Target, a DUF4806 domain-containing protein from Calyptratae (possibly a single domain of it): MKSGVICLLQKRLLQRVGGKDVTCFIKMAIKTVISDELAVNLTWRGTSEKPSIQQFSIINLIADLSHLNYKTASVFDINRVCQQHFLHAKNRVNRKLKTVNH

Starting nanobody, numbered sequentially rather than by an antibody scheme: QVQLVESGGGLVQAGGSLRLSCAASERTFSISHMGWFRQAPGKEREFVAAIRLSGGSTDYADSVKGRFTISRDNNKNTISLQMNSLKPEDTAVYYCAALSREYGSGGYYWNEHWGQGTQVTVSS

Predicted complex (target, then binder):
Amino acid sequence: MKSGVICLLQKRLLQRVGGKDVTCFIKMAIKTVISDELAVNLTWRGTSEKPSIQQFSIINLIADLSHLNYKTASVFDINRVCQQHFLHAKNRVNRKLKTVNH
Amino acid sequence: QVQLVESGGGLVQAGGSLRLSCAASERTFSISHMGWFRQAPGKEREFVAAIRLSGGSTDYADSVKGRFTISRDNNKNTISLQMNSLKPEDTAVYYCAALSREYGSGGYYWNEHWGQGTQVTVSS
Repeated sequence: MKSGVICLLQKRLLQRVGGKDVTCFIKMAIKTVISDELAVNLTWRGTSEKPSIQQFSIINLIADLSHLNYKTASVFDINRVCQQHFLHAKNRVNRKLKTVNH
Repeated sequence: QVQLVESGGGLVQAGGSLRLSCAASERTFSISHMGWFRQAPGKEREFVAAIRLSGGSTDYADSVKGRFTISRDNNKNTISLQMNSLKPEDTAVYYCAALSREYGSGGYYWNEHWGQGTQVTVSS
């Protein structure tokens, strides 16, 4: 995963994602820039086997956009939604495999 | 790595036109979006225009809408920015940017690439 790279084009594109609330925005924004298949291999806090996503500049950008566009969202809410996105990544991948096999 | 090379910059009088080009080193199917940003002295780099390479949808900053047109050659790794009705406030270094899907074990992520920039100077 990249760090320290300017994300200005990604920022412009993510500003257009929208969503009725911060939860919808975060889920759609992360899915846009990180595949579900890669997300299975990432964790919010990191483990000995999986890197933490909190250090990724794109995740920090998504959090900043969340605060800017959804002013009532707390840091706790934003972090929780991000964490849940990665925790549930395997379930989303498994649903895709079932759909393709039908 | 994707490498981006801009060309077409120069000096032009207000009201004039220039066409910028940006060539990418990779086949464009791995690149999802390309675009242009600009930076005037003492200012932050700002968005100018972008194009989604699949389907060709475009996005423009309000300050250039109607004057600038971004386009892509579907058979080449090249985008262009046609700049018409140029104003002194369009003076800046213009940077090409691209988003690629980078595949690793387990999936993909977006990676953002930048050119070295080309100077556009609009004299009054």

The site had two parts. The target's Cys7 to Arg16 stretch lay against the nanobody's framework and all three CDRs, while its Thr32 to Asn41 stretch met CDR3. All structures and binding effects described here were computed, not measured. Each step mutated the baseline, the best design up to that point.

## Step 1: S32Y

The binder's Ser32, in CDR1, had no steady target contact. Tyrosine there was predicted to impair binding severely, and the complex could not be modelled confidently. The contacts offered no explanation.

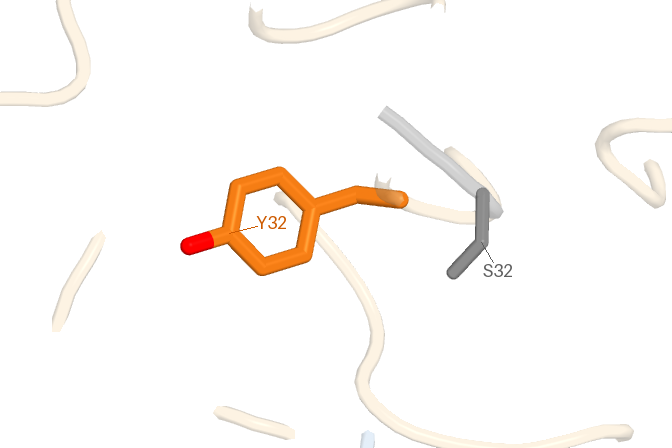
S32Y, with no target residue near enough to draw; close-ups show old side chains in gray, new ones in orange and the target in blue. Only one of the repeated predictions is pictured each time, with dashes for its possible hydrogen bonds; only those that persist from model to model count as bonds in the text.

## Step 2: H33D/W110L

The binder's His33 (CDR1) rested on target Leu13. Its Trp110 (CDR3) lay against Thr32 and Val33, hydrogen bonding to their backbones. Computed binding fell sharply, leaving no reliable pose. Either mutation could have been responsible.

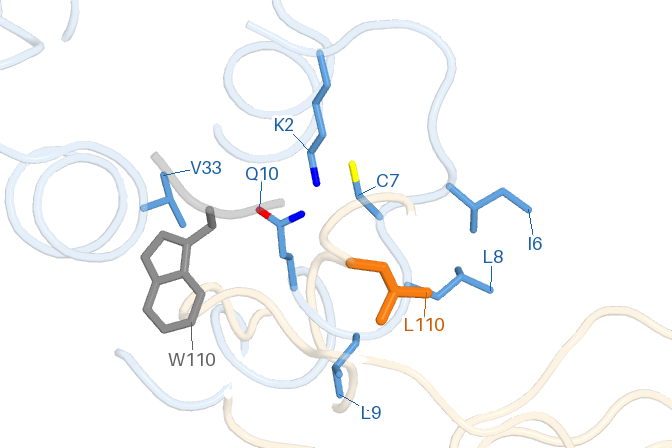
W110L overlaid on the baseline pose, with target residues including Leu9, Gln10 and Val33.

## Step 3: S32Y/S105G

S32Y returned alongside a mutation of CDR3's Ser105, which grazed target Leu38 and Asn41. The pair scored far below the baseline, with no dependable pose. S32Y had done the same alone, so little could be learned about Gly105.

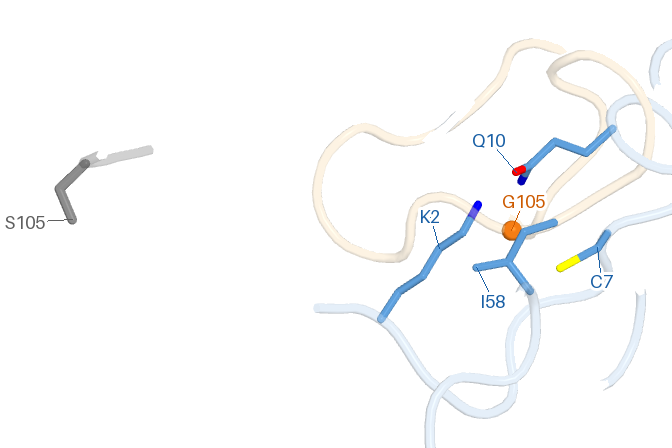
S105G overlaid on the baseline pose, with target Lys2, Cys7, Gln10 and Ile58.

## Step 4: G106S

Gly106 in CDR3 only brushed target Glu37. Serine left computed binding about level, and was not kept. It formed a backbone-to-backbone hydrogen bond with Leu38, while the binder's Ala97 lost contact with Leu9; gain and loss may have cancelled.

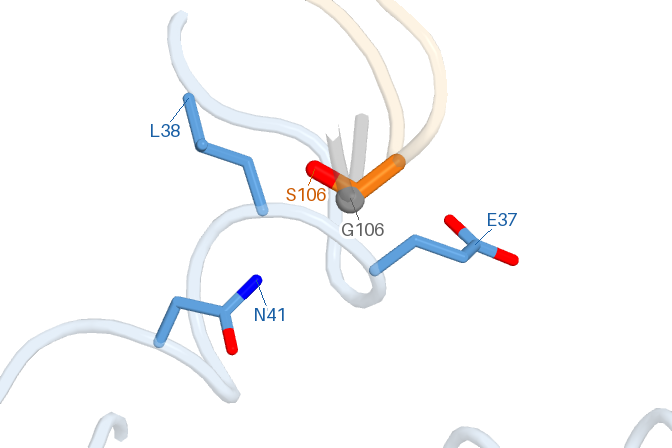
G106S beside target Glu37, Leu38 and Asn41.

## Step 5: H33D

This time the binder's His33, the ring against target Leu13, was changed alone. The calculation strongly disfavored aspartate and settled on no clear pose. A short, charged side chain probably covers leucine poorly and is costly to shield from water. This mutation could account for step 2 by itself.

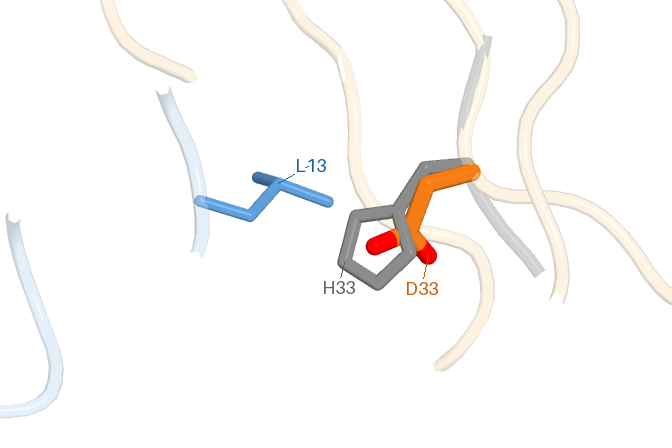
H33D overlaid on the baseline pose, next to target Leu13.

## Step 6: G55D/S57I

Neither Gly55 nor Ser57, in the binder's CDR2, touched the target consistently. The modelled interaction was essentially unchanged, and the baseline stayed. The new residues also stayed clear of the target, which probably explained the tolerance. The Ala97 contact with target Leu9 lapsed again without evident cost.

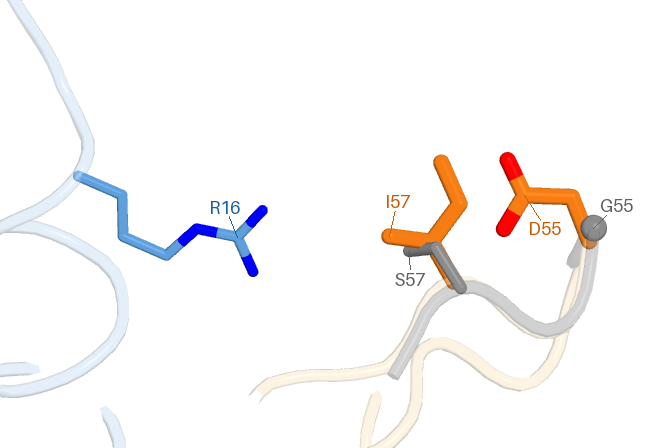
G55D/S57I, with target Arg16.

## Step 7: D59Y

Asp59 in CDR2 formed salt bridges with target Arg12 and Arg16. With tyrosine, the modelled interaction became much weaker and the binder's placement uncertain. A bulky, neutral ring cannot balance the arginines' positive charge, so lost charge pairing was the likely cause.

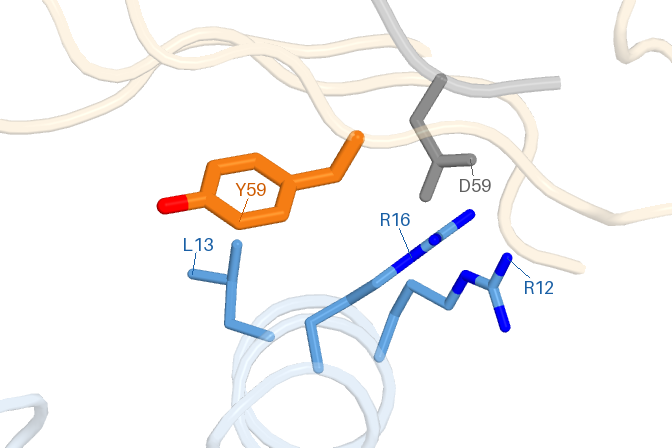
D59Y among target Arg12, Leu13 and Arg16.

## Step 8: Y109F/W110L

In CDR3, Tyr109 leaned on target Leu38, and Trp110 covered Thr32 and Val33. Changing both was predicted to improve binding greatly, and this became the baseline.

Phe109 still lay against Leu38. Leu110 kept the packing and backbone hydrogen bond with Val33 but gave up Thr32. Dropping a hydroxyl and trading a large indole for a compact side chain may have suited this nonpolar surface, though the step could not divide the credit.

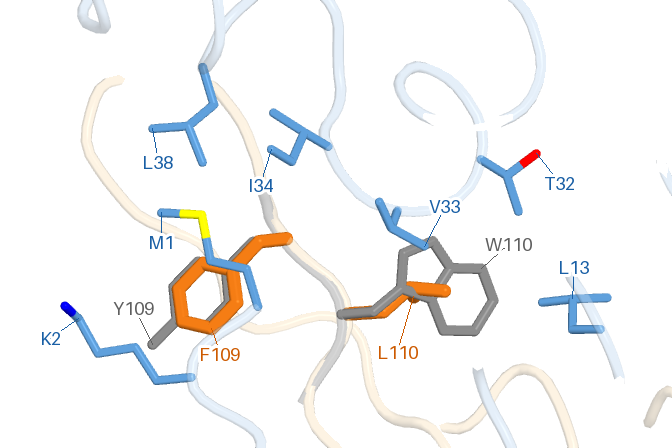
Y109F/W110L, with target residues including Thr32, Val33 and Leu38.

## Step 9: Y108R

CDR3's Tyr108 sat against target Ser35 and held it through backbone hydrogen bonds. Arginine sent computed binding steeply down. It only skimmed Val33, Ile34, Ser35 and Leu38, and the hydrogen bonds were gone. The flat ring may have positioned the loop's backbone in a way that a flexible, charged chain could not.

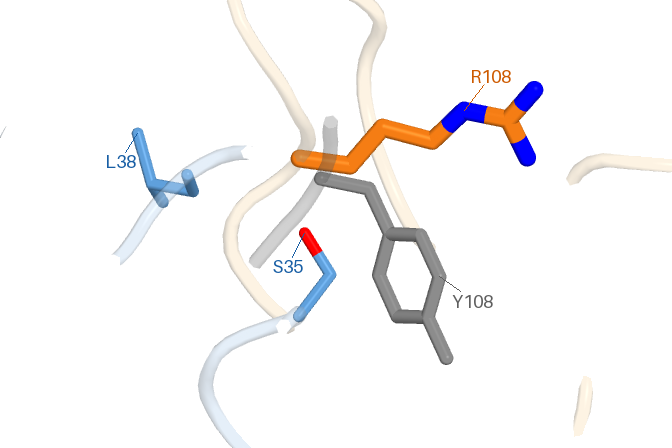
Y108R near target Ser35 and Leu38.

## Step 10: Y108N/L110W

The binder's Tyr108, on target Ser35, became asparagine, and Leu110, on Val33, reverted to tryptophan. This variant scored far below the baseline.

Asn108 left Ser35 and scarcely reached target Ser57. Trp110 touched Gln10, Leu13, Thr32 and Val33 but lacked the backbone bond to Val33. Phe109 picked up target Phe56, while Ala97 lost Leu9 and Ser105 lost a backbone hydrogen bond that the baseline made to Asn41. CDR3 appeared to have shifted, and neither mutation could be singled out.

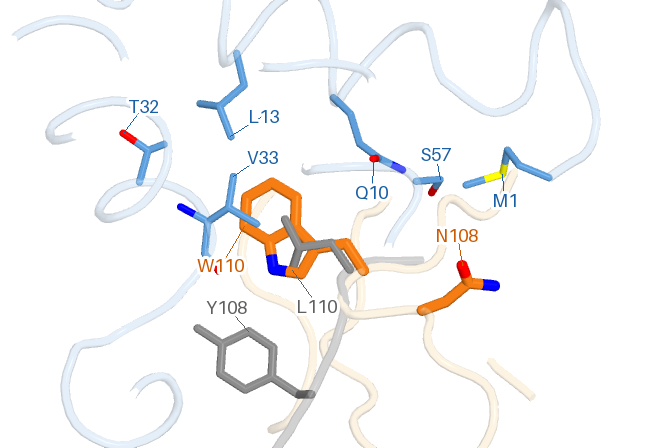
Y108N/L110W, with the old binder overlaid on the new pose and target residues including Thr32, Val33 and Ser57.

## Step 11: G106L

The binder's Gly106, at the fringe of target Glu37, now became leucine. The mutation was heavily disfavored by the calculation. Leu106 made the same backbone bond to Leu38 as serine had and pressed against Asn41, which lost its bond to the binder's Ser105. Since serine had been tolerated, albeit on the earlier baseline, leucine's bulk was the likelier problem.

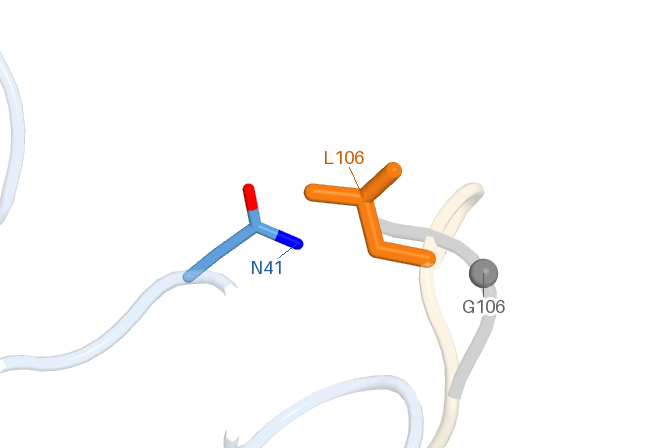
G106L beside target Asn41.

## Step 12: G107H

Gly107 in CDR3 lightly touched target Ser35, Glu37 and Leu38. Histidine was predicted to impair binding badly, and no trustworthy pose emerged. There may have been no room for a ring so close to the target's helix.

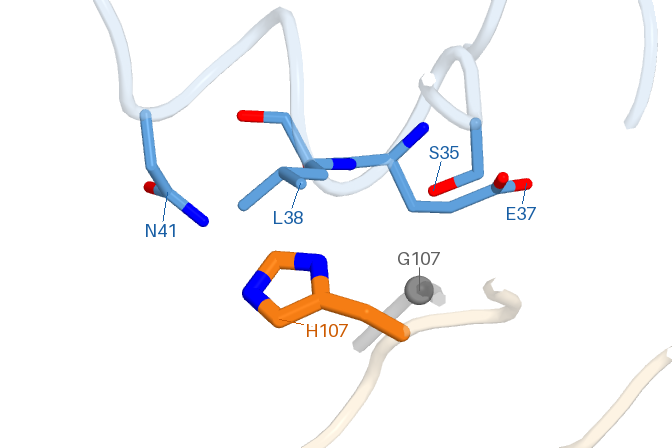
G107H facing target Ser35, Glu37, Leu38 and Asn41.

## Step 13: G107L

The same glycine, near target Ser35, Glu37 and Leu38, was changed to nonpolar leucine. Computed binding dropped a long way, again without a settled pose. Similar results from such different side chains suggested a need for glycine's small size or backbone freedom.

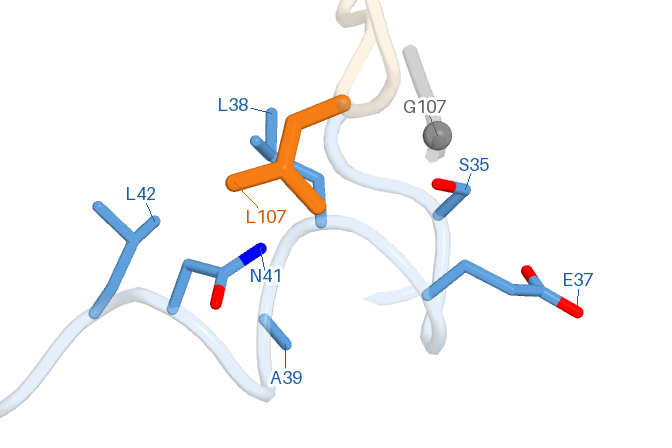
G107L overlaid on the baseline pose, with target residues including Ser35, Glu37, Leu38 and Asn41.

## Step 14: L110W

The binder's Leu110, against target Val33, reverted to tryptophan with Phe109 left in place. The modelled interaction weakened greatly. Trp110 kept the backbone bond to Val33 and also reached Gln10, Leu13 and Thr32, so broader contact did not mean a better fit. This isolated leucine as important to the step 8 gain, perhaps because it let the loop sit more comfortably. Phe109's share remained unknown.

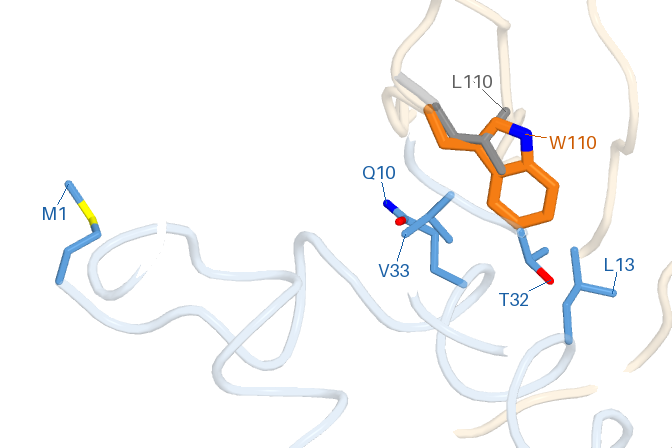
L110W, with target residues including Gln10, Leu13, Thr32 and Val33.

## Step 15: H33D

The binder's His33, still on target Leu13, was changed to aspartate on the newer baseline. The variant scored far lower and could not be placed with confidence. The altered CDR3 evidently did not compensate for a charge beside that leucine.

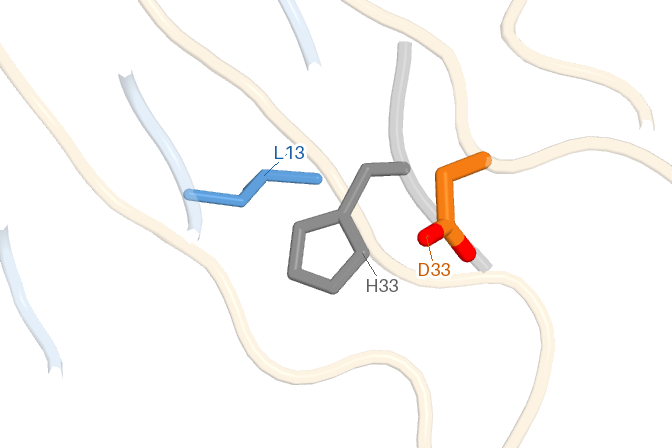
H33D next to target Leu13.

## Step 16: G104D

Gly104 in CDR3 made only glancing contact with target Leu38. Aspartate was predicted to improve binding, and was carried forward. Asp104 packed against Leu38, although the binder's Ser105 lost its backbone bond to Asn41. No salt bridge appeared, so added packing or a less flexible loop was a more plausible reason than charge pairing.

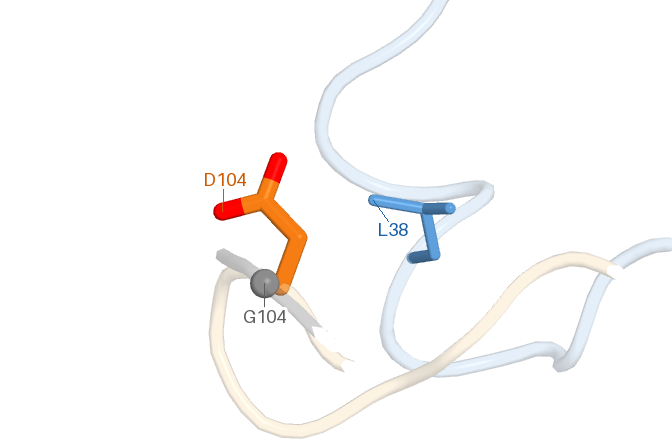
G104D beside target Leu38.

## The design and the target's preferences

The best design carried G104D/Y109F/W110L and scored far above the start, with moderate confidence in its predicted interface.

Final sequence: QVQLVESGGGLVQAGGSLRLSCAASERTFSISHMGWFRQAPGKEREFVAAIRLSGGSTDYADSVKGRFTISRDNNKNTISLQMNSLKPEDTAVYYCAALSREYDSGGYFLNEHWGQGTQVTVSS

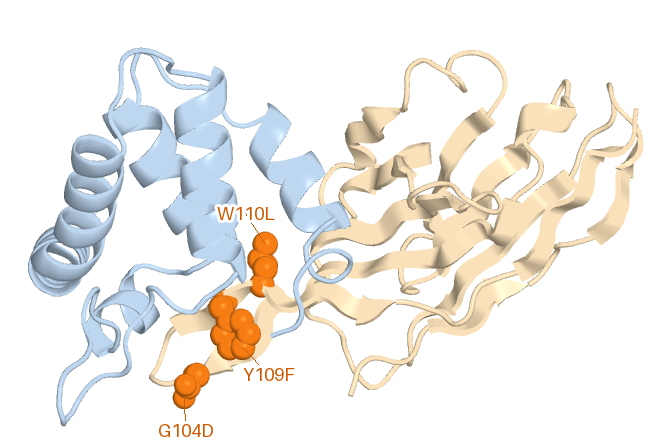
The whole final complex, with the target in pale blue, the binder in pale orange and side chains that differ from the start as orange spheres.

On the first target stretch, the predictions favored an acidic binder residue at 59 facing Arg12 and Arg16, and histidine over aspartate at 33 against Leu13. The binder's Phe37, Arg45, Ala97, Leu99 and Trp114 covered Leu8 and Leu9, Phe47 and Tyr60 met Arg12, and Glu112 hydrogen bonded to the backbone from Leu8 to Gln10. Those positions were never mutated, so their preferences were untested.

On the second stretch, the predictions favored a compact leucine at 110 on Val33, tyrosine at 108 on Ser35, and Asp104 against Leu38, where Phe109 also fitted. They favored keeping CDR3 slim, with glycine at 107 and a small residue at 106. They disfavored bulk at those two positions, tryptophan at 110, arginine at 108, and tyrosine at 32 or 59.